An arginine on a helix near the target's N-terminus stood out at this site, offering both a charged tip for pairing and a long stem for packing. The target was a Sel1 repeat family protein from Bradyrhizobium, and the binder a 68-residue minibinder of three helices.

Target sequence: MRADSVSVARSAYARGDFVRAVRVLTPLALHGDPRAQAMLGFMYENGFGTPQAYEVASDLYCQAATAGNPFGQAMLGLMYDKGHGVPQDVVLAYKWLNLAAGRASPAQRSYYLRLRNAVASKMSTSQIAQGQALALNWAPGQF

Starting binder: KKKKKKKDKKELEKLAEKLIKKIKENKDSMSKEEKDDAGKEIAFLIYYLEELDADVEIIKRIIKAREN

The two are predicted to dock like this:
Amino acid sequence: MRADSVSVARSAYARGDFVRAVRVLTPLALHGDPRAQAMLGFMYENGFGTPQAYEVASDLYCQAATAGNPFGQAMLGLMYDKGHGVPQDVVLAYKWLNLAAGRASPAQRSYYLRLRNAVASKMSTSQIAQGQALALNWAPGQF
Amino acid sequence: KKKKKKKDKKELEKLAEKLIKKIKENKDSMSKEEKDDAGKEIAFLIYYLEELDADVEIIKRIIKAREN
């Protein structure tokens, strides 16, 4: 196993070898690599190479999100929106989707904003203000 | 390292092309959950393709397919 990065897991995923992708990602995620945490979270959310487990997925996304990984932040936001692996919370969903949009490339930004706006459509003005404040006061390394 | 990065990029681009084709052929019959799941897999692919300096045109095509 190379000590490099998630590159072996990406290749295995692309070939459909999900069991291998999970095997490679697990020690990397345990070591704290946010890219591995976000990818492994996606594997658990969808049951790719492992039985589906929302609680495991949300925990991995949370680790990636607190490290500033924008894909992990967006997926954590969706987990809070749907109550998958965590109690449903639209304020936290808004927070994490807003953070993801701010850190995303242009290619992803419009998608993450659409997700945030969809969540916002079912929130009160006070809830939106709370979510905005949480995002504004956030820094990497914090929940 | 360069050779592995280039091979990874080609494999992910092939997967993205398959997903684009699947969406185009089936979007009128897809449930909301199926569309949401496809959108998440697209976001996954875009994120990891951009790490590999993937072709901008392929990323644009993926984004357009996501818009349904």

That arginine, Arg10, initially met the binder's Leu12, Tyr48, Glu51 and Leu52. Nearby, binder Phe44 lay against the target's Tyr13, Met39, Phe42 and Phe71, while helix 3 reached the target stretch from Ala107 to Arg114. All structures and all shifts in binding were computed, and none was checked by experiment.

The first trial put alanine in place of Ile46 in binder helix 2, and predicted affinity was about the same. Alanine still touched target Gln108, and binder Ile63 now did too, perhaps offsetting the hydrogen bonds that binder Arg66 lost. The starting design remained the current lead.

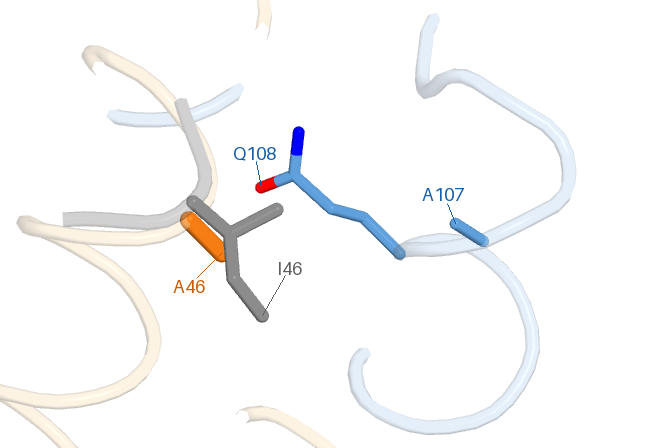
Alanine in place of Ile46, with the old side chain gray, the new one orange, and target Ala107 and Gln108 blue. Throughout, dashed lines are the polar contacts of just the one model drawn; some don't hold up in repeat predictions, and the text doesn't count them.

Aspartate in place of Glu11 in helix 1, with valine in place of Ile63 in helix 3, gave higher predicted affinity. The shorter acid lost a hydrogen bond to target Ser11 and only grazed Ala14 and Arg15, while valine stayed against target Ala107. These contacts did not explain the gain. Both edits were kept.

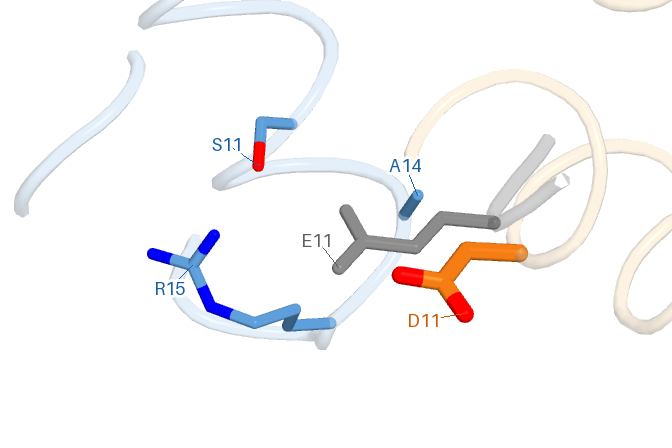
Aspartate in place of Glu11, beside target Ser11, Ala14 and Arg15.

With serine in place of Lys1 and glutamate in place of Lys4, at the binder's N-terminus, predicted affinity rose. Ser1 made no lasting contact, and Glu4 sat near the like charge of target Asp4. The benefit may have been indirect: binder Asp8 traded a hydrogen bond to target Ser11 for a salt bridge with Arg10, and binder Asp11 took over that serine. The pair joined the current lead.

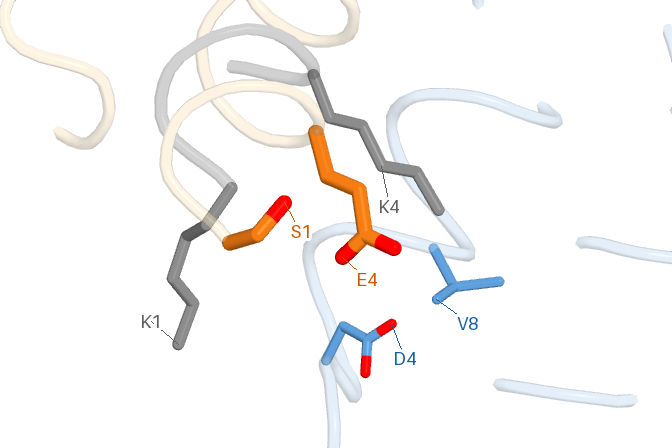
Glutamate in place of Lys4 and serine in place of Lys1, with target Asp4 and Val8.

Methionine in place of Glu41, in helix 2, lowered predicted affinity. It kept the packing against target Phe42 and added target Phe48, but binder Asp8 lost its salt bridge to target Arg10, and binder Leu12 its packing there. Those losses may have outweighed the added nonpolar contact, and Glu41 stayed.

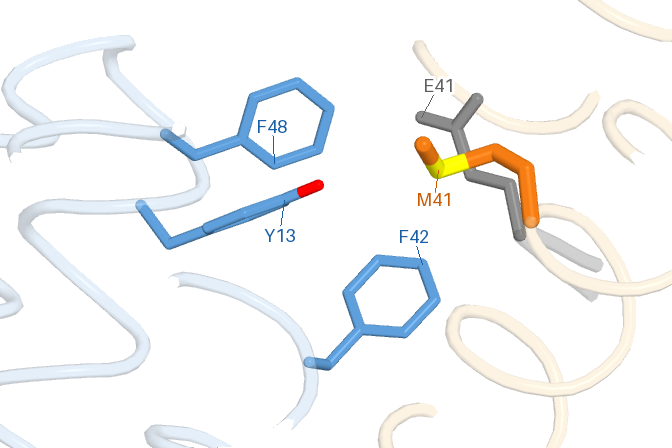
Methionine in place of Glu41, near target Tyr13, Phe42 and Phe48.

Valine in place of Ala43 and methionine in place of Glu50, both in helix 2, left predicted affinity essentially unchanged. Valine extended the packing to target Met75 and Tyr112 but lost a backbone hydrogen bond to Gln108. Methionine exchanged a hydrogen bond with target Ser105 for contact with Gln108. The new packing seemed only to balance the lost bonds, and neither edit was retained.

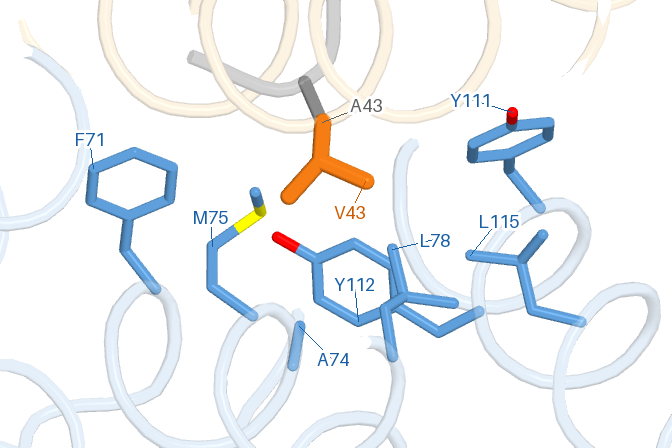
Valine in place of Ala43, among target Phe71, Ala74, Met75, Leu78, Tyr111, Tyr112 and Leu115.

In helix 3, leucine in place of Ile59 and threonine in place of Arg66 brought lower predicted affinity. Arginine had hydrogen-bonded to target Gln108 and the backbone of Ala107. Threonine kept contact with target Tyr111 and made a backbone hydrogen bond to Arg114, but was probably too short to replace those links. Leucine lost a faint contact with target Ala107 and may have shared the blame. Both were dropped.

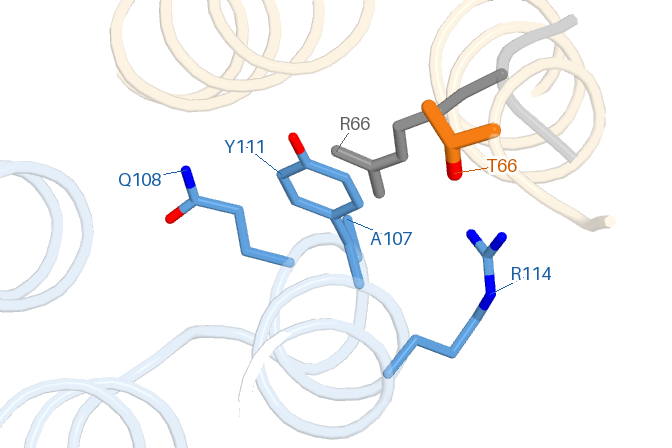
Threonine in place of Arg66, with target Ala107, Gln108, Tyr111 and Arg114.

The next trial combined valine in place of Glu4 with proline in place of Phe44, and predicted affinity was far lower. The binder could not be placed reliably, so no new contacts could be read. Proline was the likelier cause, since it removes the aromatic ring and tends to break a helix, though it was not tested alone. The current lead stood.

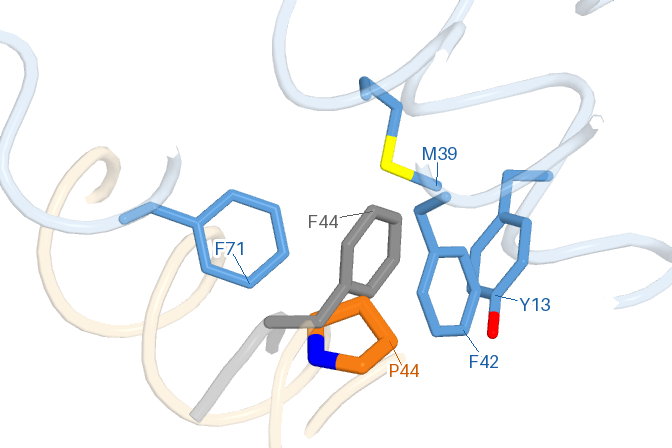
Proline in place of Phe44, with target Tyr13, Met39, Phe42 and Phe71.

Aspartate in place of Glu51, in helix 2, made little difference to predicted affinity. Glutamate had only brushed target Arg35, whereas aspartate formed salt bridges with both Arg10 and Arg35. Such pairs may barely repay the cost of shedding water, and the edit was set aside.

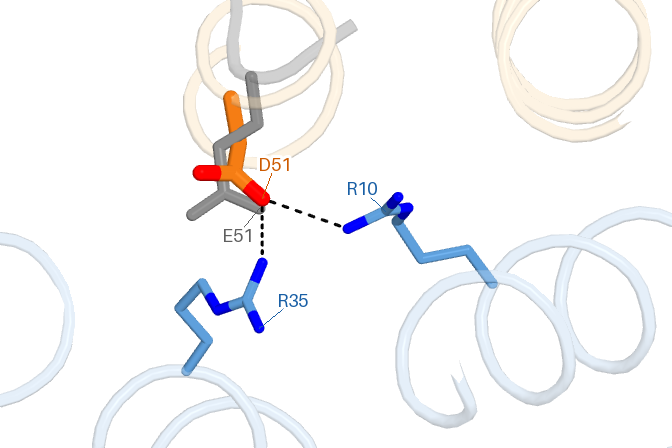
Aspartate in place of Glu51, near target Arg10 and Arg35.

Alanine in place of Asp8, in helix 1, raised predicted affinity. It gave up the salt bridge to target Arg10 and rested against Ser7 alone, while binder Glu4 gained packing with target Val8, and binder Tyr48 with target Arg35. A small, helix-favoring residue may have let the surfaces settle together. Ala8 was carried forward.

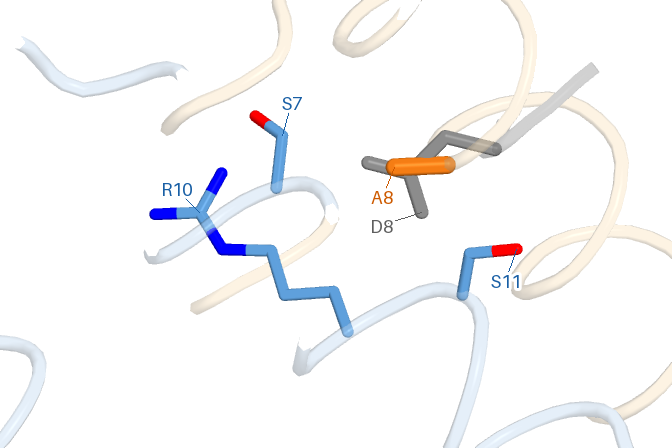
Alanine in place of Asp8, beside target Ser7, Arg10 and Ser11.

With tyrosine in place of Phe44, predicted affinity fell sharply. The ring met the same target residues as before, but binder Tyr48 lost its packing against target Arg35 and Met39, and its hydrogen bond to the latter's backbone. This largely nonpolar patch apparently could not take a hydroxyl without disturbing the neighboring contacts. Phe44 stayed.

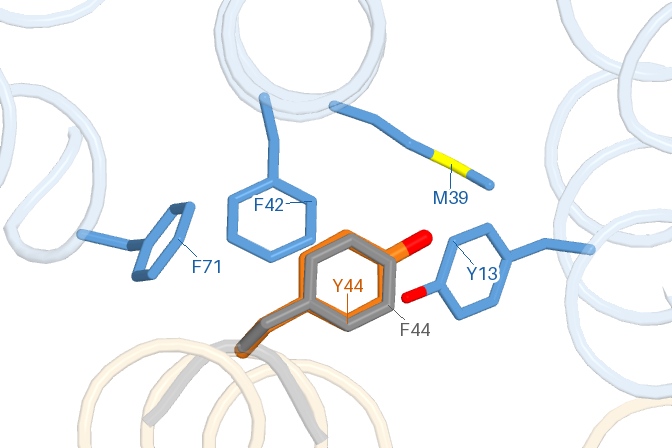
Tyrosine in place of Phe44, among target Tyr13, Met39, Phe42 and Phe71.

Valine in place of Leu12, leucine in place of Ile59 and asparagine in place of Arg66 together gave much lower predicted affinity. In helix 1, valine held target Arg10 but no longer reached Ala14. Asparagine, like threonine, lost the hydrogen bonds to target Ala107 and Gln108, and leucine again found no stable partner. The steeper fall hinted that shortening Leu12 added a cost, although the residue at position 66 also differed. None was kept.

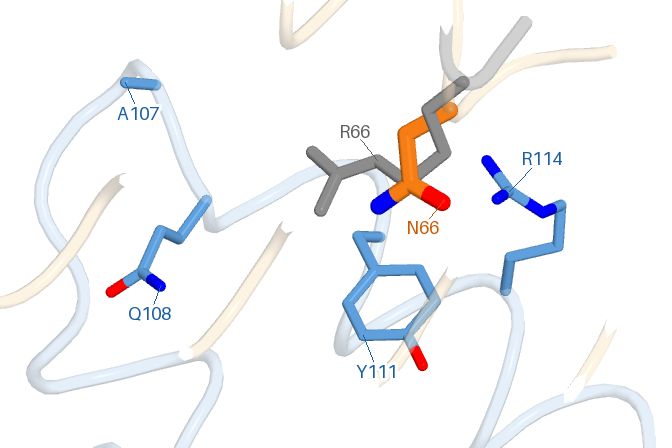
Asparagine in place of Arg66, with target Ala107, Gln108, Tyr111 and Arg114.

Valine in place of Ile42, in helix 2, yielded higher predicted affinity. Neither side chain consistently touched the target, and the only new contact was between binder Lys5 and target Asp4, so the reason remained unclear. Val42 entered the current lead.

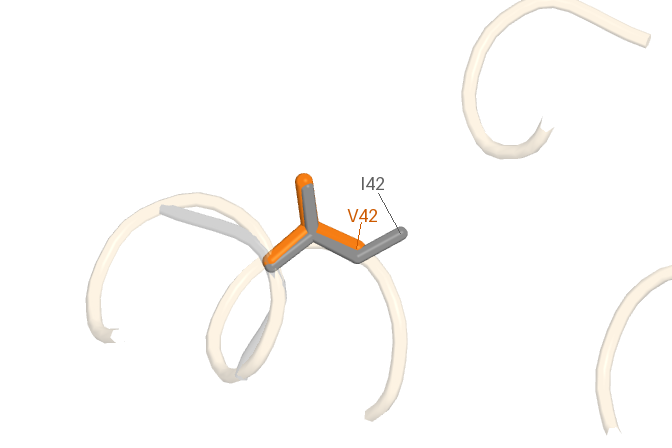
Valine in place of Ile42, with no target residue close enough to be drawn.

For methionine in place of Tyr47 together with leucine in place of Ile59, predicted affinity was lower. From helix 2, tyrosine had hydrogen-bonded to target Asn69 and lain against Asn69, Pro70 and Phe71; methionine kept only Phe71. Losing the ring and hydroxyl was a plausible cause, but every trial containing Leu59 had fared worse, so it too was suspect. Both edits were discarded.

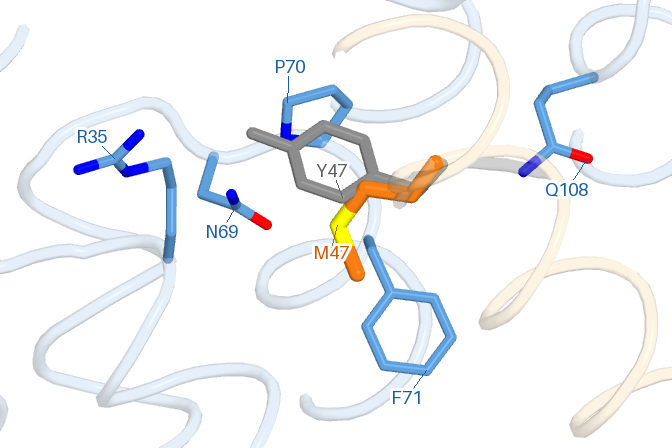
Methionine in place of Tyr47, with target Arg35, Asn69, Pro70, Phe71 and Gln108.

Glutamate in place of Asp36, in helix 2, left predicted affinity about level. Aspartate had skimmed target Tyr111, while the longer acid reached a salt bridge with target Lys82. That pair may have been too exposed to matter, and Asp36 remained.

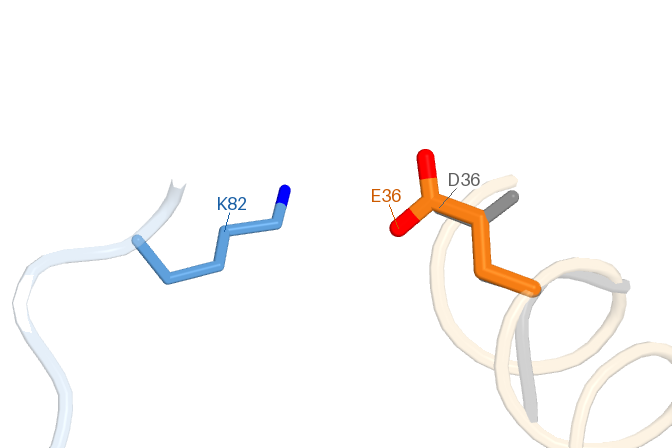
Glutamate in place of Asp36, beside target Lys82.

With serine in place of Asp28, in helix 1, predicted affinity hardly moved. Neither residue engaged the target in any sustained way, which probably explained the indifference. The current lead was unchanged.

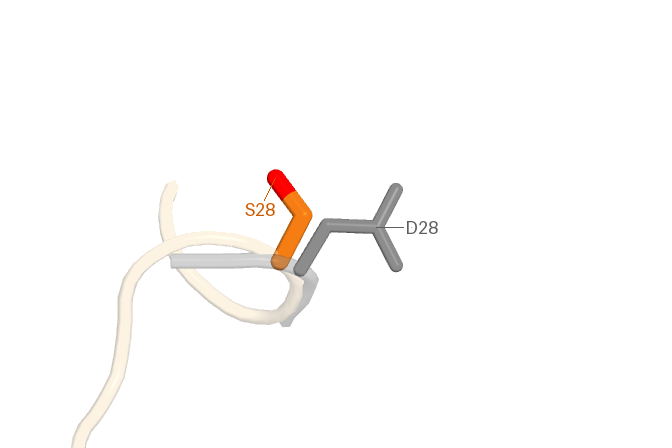
Serine in place of Asp28, with no target residue near enough to show.

Alanine in place of Lys5, histidine in place of Tyr48 and valine in place of Leu52 produced higher predicted affinity. In helix 2, histidine gave up tyrosine's hydrogen bonds to the target backbone at Arg35 and Met39, but hydrogen-bonded to Arg10 and still lay against Arg10 and Met39. Valine only grazed target Arg10, and alanine, in helix 1, left target Asp4 for a faint contact with Ser7. Smaller side chains may have suited the arginine better, but no edit could be credited alone. All three were kept.

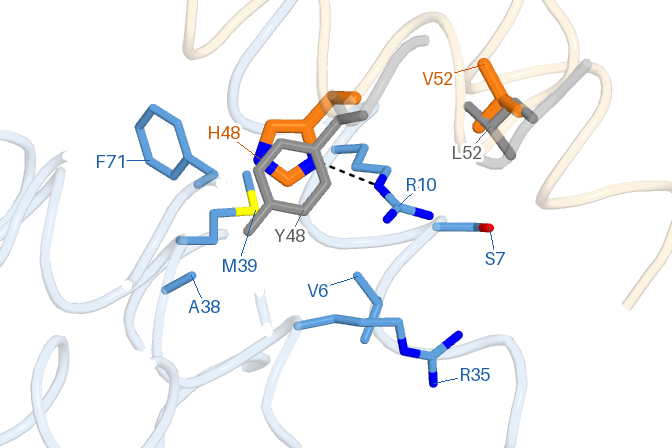
Histidine in place of Tyr48 and valine in place of Leu52, with target Val6, Ser7, Arg10, Arg35, Ala38, Met39 and Phe71.

That design was the best overall, with a confidently modelled interface and far higher predicted affinity than the start. It carried Ser1, Glu4, Ala5, Ala8, Asp11, Val42, His48, Val52 and Val63.

Final binder: SKKEAKKAKKDLEKLAEKLIKKIKENKDSMSKEEKDDAGKEVAFLIYHLEEVDADVEIIKRIVKAREN

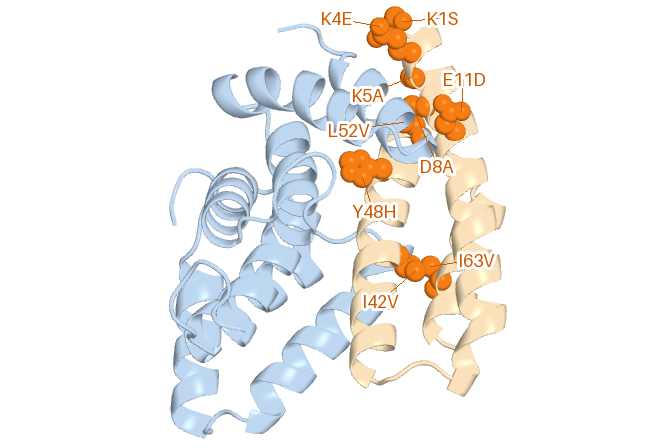
The final complex, with the target pale blue, the binder pale orange, and side chains that differ from the start as orange spheres.

The predictions favored an interface centered on binder helix 2, with phenylalanine at position 44 against target Tyr13, Met39, Phe42 and Phe71. They also favored alanine at binder position 8, valine at 42, and glutamate over methionine at 41. On the weaker evidence of combined edits, they favored tyrosine at 47 for target Asn69 and Phe71, a compact hydrogen-bonding ring at 48 for target Arg10, leucine at 12 to span target Arg10 and Ala14, and a long donor such as arginine at 66 for target Ala107 and Gln108. Extra salt bridges from binder positions 36 and 51 brought no clear predicted gain. The changes to avoid were a hydroxyl at 44 and, less certainly, proline there, leucine at 59, and shorter side chains at 12 or 66.